# Varying a minibinder against Occultella MoeB

The surface this binder covers is mostly helical, with leucines, valines, prolines and a tryptophan lying among charged and polar side chains. It belongs to the molybdopterin biosynthesis protein MoeB from Occultella. Every structure and outcome here is a computed prediction, with nothing measured at the bench.

Target sequence: MAITTGTTWDIVLNAVPTRTTVEQAVSARAAYQDALHSRAVVVDLRPADDRAGSGAIHPDLGAVTIEPRELPTWLVHSGRGTDAILLTQDGTLAAELAAGLDAVGIARTSYVTGGFTAWRTAGLPVITAG

Starting 64-residue minibinder: SSYDYSWEDFKTRRGRREEVAAFLLQIVKLKVRAFLERHGERDKAAAERFYEEKKPAIEAWLNQ

Predicted structure:
């Protein structure tokens, strides 16, 4: 039966990116070092109110700030889940997103343990809204 | 601000994993759409198989 024979596209659609690390959970300091050396992209998913209240990752680190509803489009455009480090305020949502992406084989991302709160407490580079 | 019912607020209360599952399905649909836009309808069967594979995988993850 050749109804659904494999094709080159079946292989591409189901390909899992080459793994570059085993750690999903990274500390804020480790995320900073990865971003500083262009090994990863910090993706700040916090809503504007949280950024206004506590600041955002400094853009010189190559960080991006996007609304959670735009993350699917961003991930598909980049095609590069192995470089993303997800950031939320306390890390809880980011951890679940990273786990789900990896478990389903869509992308392998990391997340900042303790989120932006941990980043700020560590004194790492931020930009304030005002 | 007052209109910013963030994922964090909702997920803390009701079903963070359900919202993540919806998020994962959206990514799958976007990958299918991007593929079809690039390759056309001749490869539609592959995109459908990908969707039919990933949707149950998302549901299985959700039920963990």
């Amino acid at each position: 039966m050749a109804i659904t024979t494999g094709t080159t596209w079946d292989i591409v659609l189901n390909a899992v990116p080459t793994r570059t690390t085993v750690e999903q959970a990274v500390s804020a300091r480790a995320a900073y070092q990865d971003a500083l050396h262009s090994r990863a992209v910090v993706v700040d998913l916090r809503p504007a109110d949280d950024r206004a209240g506590s600041g955002a990752i400094h853009p010189d680190l190559g960080a991006v700030t996007i609304e959670p509803r735009e993350l699917p489009t961003w991930l598909v455009h980049s095609g590069r889940g192995t470089d993303a480090i997800l950031l939320t305020q306390d890390g809880t949502l980011a951890a679940e997103l990273a786990a789900g992406l990896d478990a389903v084989g869509i992308a392998r991302t990391s997340y900042v343990t303790g989120g932006f709160t941990a980043w700020r407490t560590a004194g790492l580079p931020v930009i304030t809204a005002g | 601000s007052s209109y910013d019912y963030s994922w964090e607020d909702f997920k803390t209360r009701r079903g963070r994993r359900e919202e993540v599952a919806a998020f994962l399905l959206q990514i799958v649909k976007l990958k299918v759409r991007a593929f079809l836009e690039r390759h056309g309808e001749r490869d539609k069967a592959a995109a459908e198989r990908f969707y039919e594979e990933k949707k149950p995988a998302i549901e299985a993850w959700l039920n963990q």

Each round mutates the current lead, initially the starting design, and only an improvement replaces it.

## Round 1: L30R

Leu30, in binder helix 2, touches target Pro72, Thr73 and Val76. Judge the L30R variant: does predicted binding drop?

Result: Yes, it drops. Arg30 keeps Pro72 and hydrogen-bonds to Thr73 but loses Val76, suggesting that the polar bond cannot replace leucine's nonpolar fit.

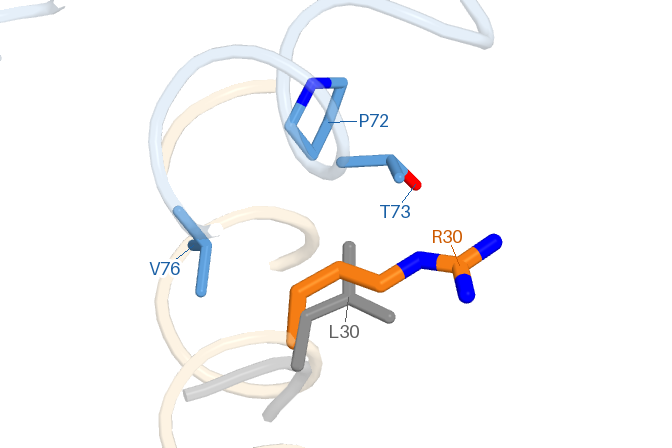
L30R beside target Pro72, Thr73 and Val76, with the old side chain gray, the new one orange and target residues blue. The close-ups each come from a single predicted structure, whose polar contacts are dashed; a bond that most other predictions lack is treated as absent in the text.

## Round 2: S1R

Ser1, at the binder's N-terminus, has no steady target contact. Does S1R weaken predicted binding?

Result: No, it looks unaffected. Arginine finds no lasting partner either, which probably explains the tie. Ser1 stays.

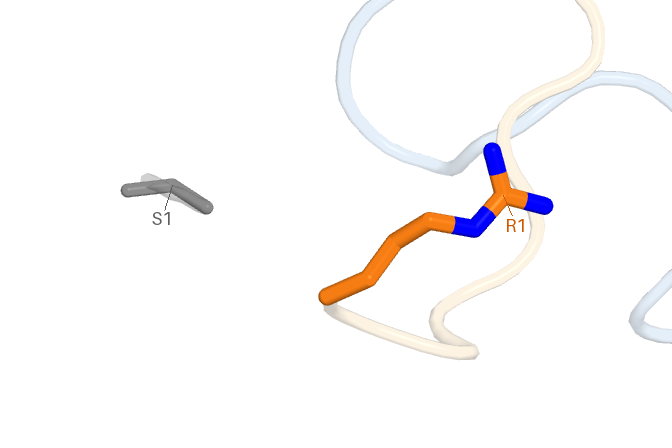
S1R, with the old binder laid onto the new pose and no target residue close enough to draw.

## Round 3: D43W/A57F

In binder helix 3, Asp43 makes no steady contact and Ala57 grazes target Val104. In your view, is D43W/A57F predicted to stick better?

Result: No, predicted binding worsens. Trp43 reaches target Trp9 and Phe57 rests against Val104, so the contacts alone do not explain the decline. Either ring could be too bulky.

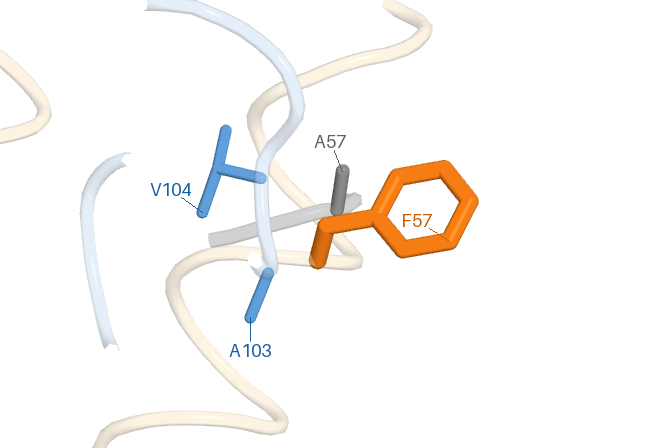
A57F beside target Ala103 and Val104.

## Round 4: V20W/I27W

In binder helix 2, Val20 touches target Glu96 and Leu97, while Ile27 touches Pro72. Is modelled complex formation favored or disfavored by V20W/I27W?

Result: Disfavored. Trp20 meets target Pro68, Pro72, Leu97 and Leu101, hydrogen-bonding to the Leu97 backbone. Trp27 meets Pro72, Val76 and Ile106 and hydrogen-bonds to Thr73. The pose shifts, however, and binder Arg16, Phe23 and Gln26 lose contacts, suggesting that the rings fit only by displacing the helix.

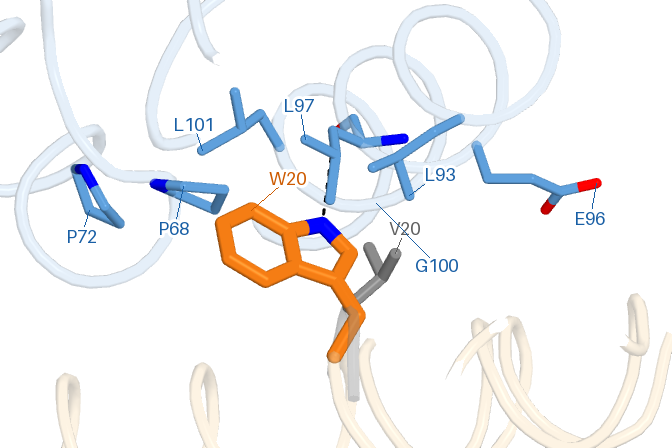
V20W among target residues including Pro68, Glu96, Leu97 and Leu101.

## Round 5: I27W/H39W

Binder Ile27 lies against target Pro72; His39, further along helix 2, has no steady partner. Sort I27W/H39W by prediction: stronger binder, weaker binder or no change?

Result: A far weaker predicted binder. Trp27 touches target Pro72, Val76 and Ile106 and hydrogen-bonds to the Pro72 backbone, while Trp39 reaches Val12. Both Trp27 variants fare poorly and separate binder Gln26 from Pro72, which casts suspicion on that ring without isolating it.

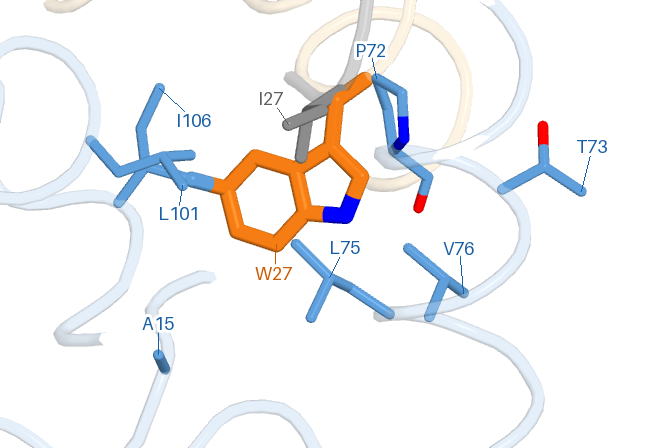
I27W among target residues including Pro72, Val76 and Ile106.

## Round 6: Q26E/D43G

Binder Gln26, in helix 2, touches target Pro72, and Asp43 has no steady contact. Judge the Q26E/D43G variant: does predicted binding drop?

Result: No, it climbs, and this becomes the current lead. Glu26 keeps Pro72, Gly43 grazes target Trp9, and binder Arg42 now settles against that tryptophan. Glycine may make room, or glutamate may suit nearby target Arg69; the effects cannot be separated.

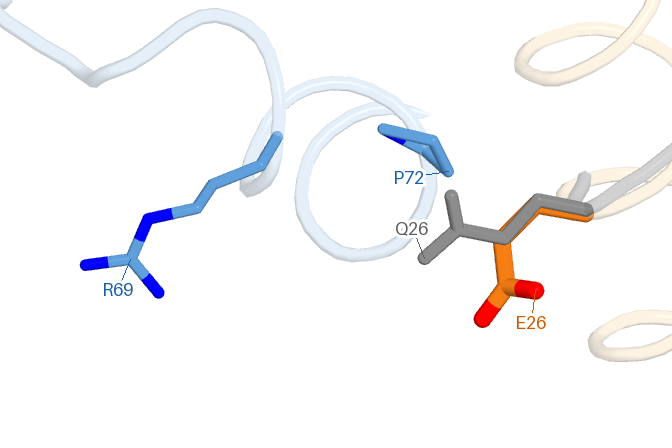
Q26E beside target Arg69 and Pro72.

## Round 7: H39Y

In the current lead, binder His39 touches target Trp9. Does H39Y weaken predicted binding?

Result: No, it looks about the same. Tyr39 also lies against Trp9, so either ring seems to serve. His39 stays.

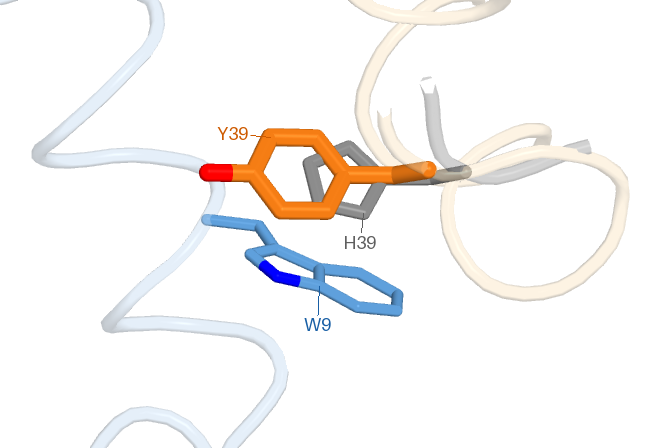
H39Y beside target Trp9.

## Round 8: F35W

Phe35, in binder helix 2, contacts target Trp9 and Leu13. Would you expect F35W to make the binder stick better?

Result: No, predicted binding stays roughly where it was. Trp35 keeps these partners and adds target Val12, but phenylalanine apparently covers the patch well enough and is retained.

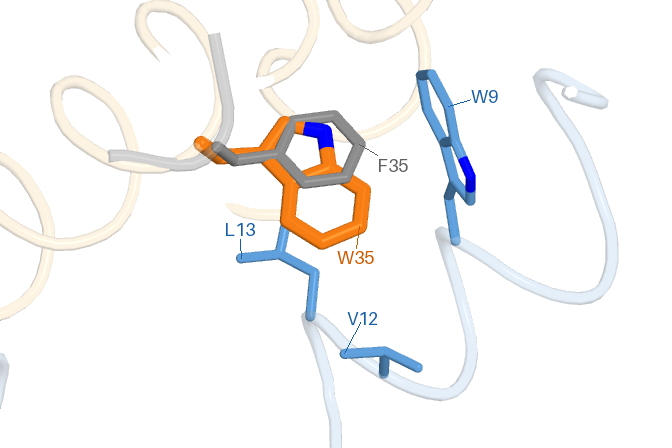
F35W beside target Trp9, Val12 and Leu13.

## Round 9: I58Y

Ile58, in binder helix 3, rests on target Val104. Is modelled complex formation favored or disfavored by I58Y?

Result: Strongly disfavored. The variant cannot be placed reliably on the target, so there are no contacts to interpret. Tyrosine may be too large for the space isoleucine fills.

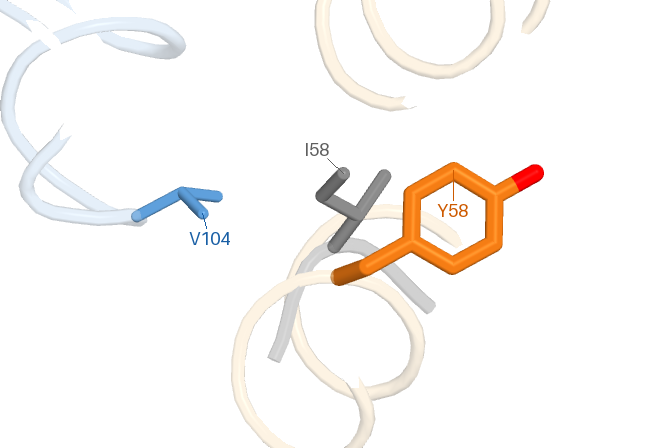
I58Y with target Val104.

## Round 10: L24T/R42L

Binder Leu24, in helix 2, touches target Gly100, Leu101 and Ile106; Arg42, in helix 3, touches Trp9. Where does the prediction put L24T/R42L: stronger, weaker or unchanged?

Result: Weaker. Thr24 trades target Gly100 for Val104, while Leu42 keeps Trp9. Threonine's smaller, more polar side chain may suit this nonpolar patch poorly, though losing the arginine could also matter.

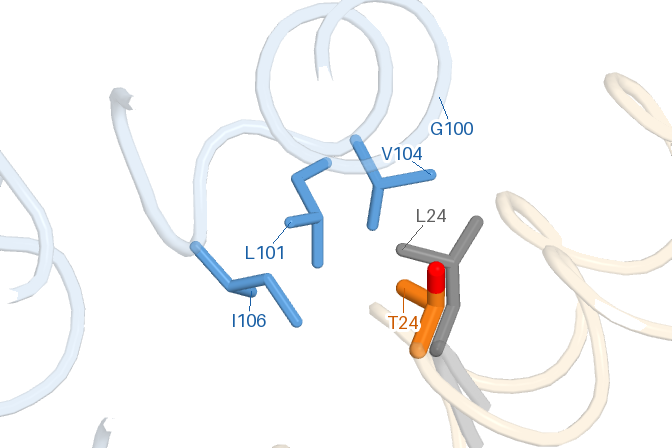
L24T beside target Gly100, Leu101, Val104 and Ile106.

## Round 11: E19F

Glu19, in binder helix 2, has no steady target contact. Judge the E19F variant: does predicted binding drop?

Result: No, it climbs sharply, and E19F joins the current lead. Phe19 lies against target Pro68, and other gains include binder Trp7 reaching target Leu45 and binder Trp61 reaching target Glu96. Aromatic rings pair well with proline, so the likely benefit is covering nonpolar surface that glutamate leaves unused.

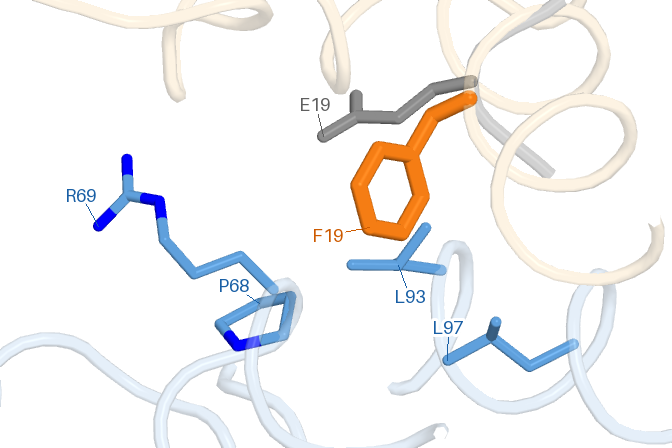
E19F beside target Pro68, Arg69, Leu93 and Leu97.

## Round 12: Y5D

Tyr5, in the binder's N-terminal loop, touches target Pro68 and Arg69. Does Y5D weaken predicted binding?

Result: Yes, it does. Asp5 holds no steady contact despite a charge that could complement Arg69, and binder Trp7 loses target Leu45 and Arg46. The tyrosine ring probably helps seat this end of the current lead.

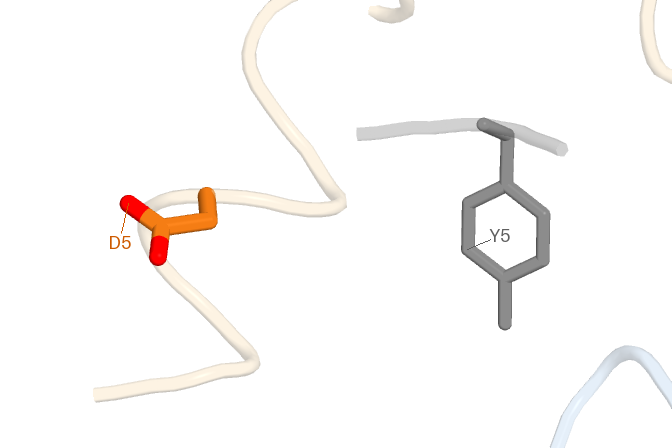
Y5D, with the old binder laid onto the new pose and no target residue near enough to draw.

## Round 13: G43R/K54E

In binder helix 3, Gly43 grazes target Trp9, while Lys54 hydrogen-bonds to the Val104 backbone and touches Ile106. What is your view: is G43R/K54E predicted to stick better?

Result: No, predicted binding is far worse. Arg43 has no steady partner, and Glu54 only brushes Val104 and Ile106. Binder His39 and Arg42 leave Trp9, and binder Arg49 loses its salt bridge to target Asp10. Glutamate cannot donate lysine's hydrogen bond, and arginine may disturb the Trp9 patch, so either could be responsible.

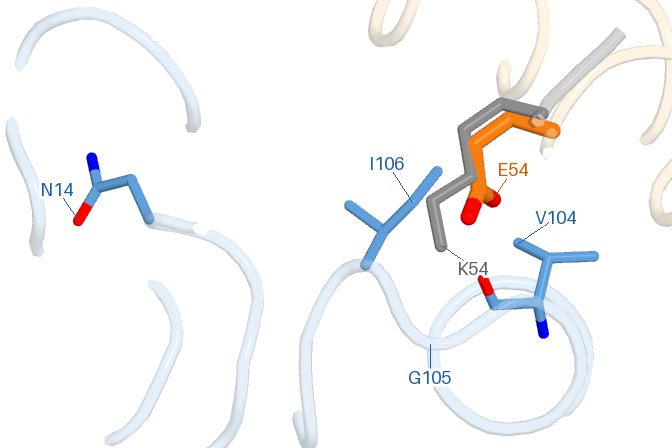
K54E beside target Asn14, Val104, Gly105 and Ile106.

## Round 14: L30A/K54M

Binder Leu30 covers target Pro72, Thr73 and Val76, and Lys54 bonds to the Val104 backbone. Is modelled complex formation favored or disfavored by L30A/K54M?

Result: Strongly disfavored. Ala30 retains only Val76. Met54 touches target Trp9 and Val104 without the hydrogen bond, and binder Phe35 loses Trp9 and Leu13. Reduced packing and the missing bond may both contribute.

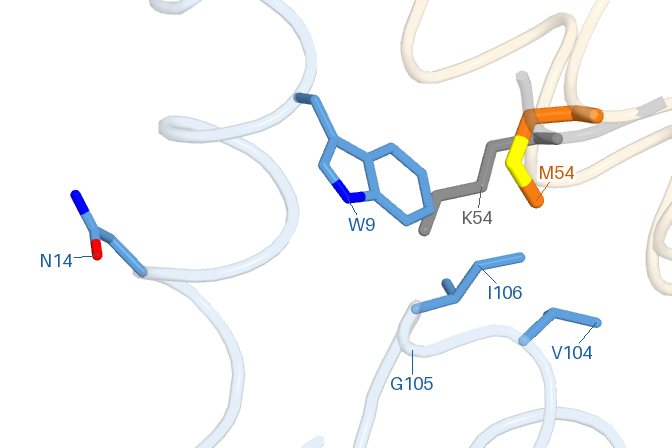
K54M among target residues including Trp9, Val104 and Ile106.

## Round 15: Y5L/R17K

Binder Tyr5 touches target Pro68 and Arg69, and Arg17, in helix 2, forms a salt bridge with target Glu96. Which predicted bin fits Y5L/R17K: stronger, weaker or no change?

Result: Weaker. Leu5 has no steady contact, and Lys17 touches Glu96 without the salt bridge. Binder Arg13 and Arg16 bridge to Glu96 instead, while binder Trp7 loses target Leu45, Arg46 and Pro68. The resemblance to Y5D points toward the lost tyrosine, though R17K may contribute.

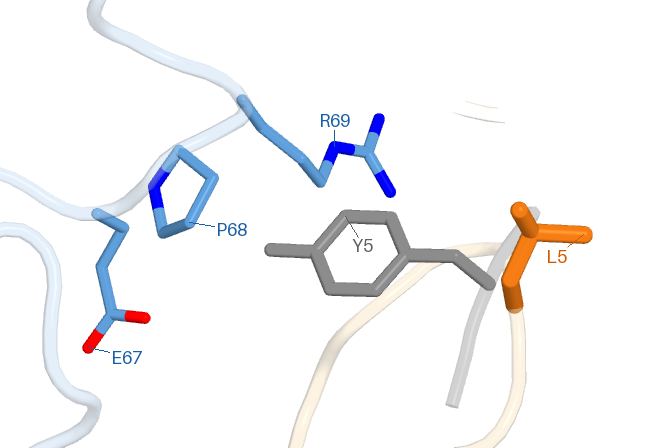
Y5L with target Glu67, Pro68 and Arg69.

## Round 16: S2L

Ser2, in the binder's N-terminal loop, has no steady partner. Judge the S2L variant: does predicted binding drop?

Result: No, it climbs, and S2L is kept. Leu2 contacts target Arg69 and Pro72. Binder Tyr3 hydrogen-bonds to target Glu70, while binder Trp7 and Phe10 gain target Thr88 and Pro68, respectively. Binder Tyr5 releases Pro68 and Arg69, suggesting that leucine anchors the loop in a different way.

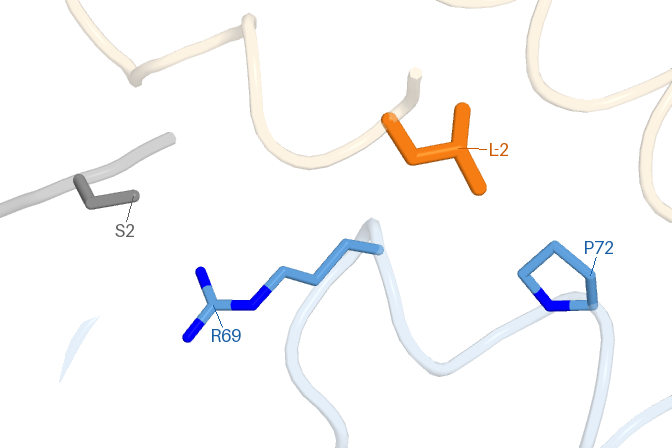
S2L beside target Arg69 and Pro72, with the old binder laid onto the new pose.

## Q26E/D43G, E19F and S2L together

The best design overall carries S2L/E19F/Q26E/D43G. It is predicted to bind far better than the start, with a confidently modelled interface.

Final sequence: SLYDYSWEDFKTRRGRREFVAAFLLEIVKLKVRAFLERHGERGKAAAERFYEEKKPAIEAWLNQ

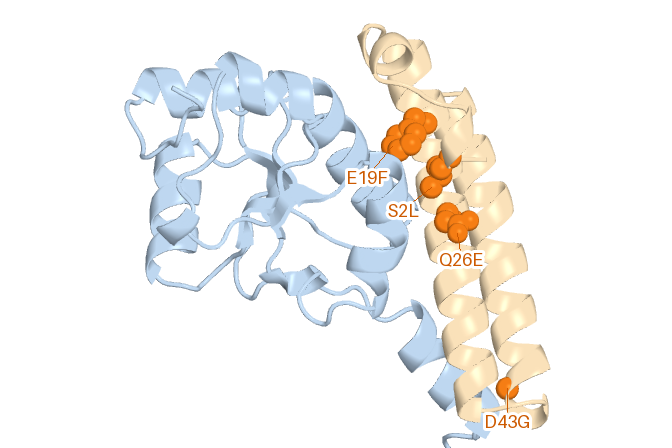
The whole final complex, with the target pale blue, the binder pale orange and side chains that differ from the start as orange spheres.

## What this target wants

The predictions favor a nonpolar face on binder helix 2. Phe19 covers target Pro68, while Val20, Phe23, Leu24, Ile27 and Leu30 cover the surface around target Pro72, Val76, Leu97 and Leu101. At its edge, binder Arg17 pairs with target Glu96.

Near the binder's N-terminus, they favor a hydrophobic anchor at position 2 alongside the aromatic Tyr3, Trp7 and Phe10. In helix 3, they favor a hydrogen-bond donor at 54 and isoleucine at 58, both meeting target Val104. Around target Trp9, either ring tried at binder position 35 or 39 serves. Binder Glu26 and Gly43 are supported only as a pair.

The predictions disfavor arginine at binder position 30, aspartate at 5 and especially tyrosine at 58. Paired mutations also argue, less certainly, against tryptophan at 20 or 27, bulk at 43 or 57, shrinking Leu24 or Leu30, and replacing Lys54. Added contacts alone are no guarantee: the single mutations that help place a hydrophobic side chain where a polar one has no steady partner.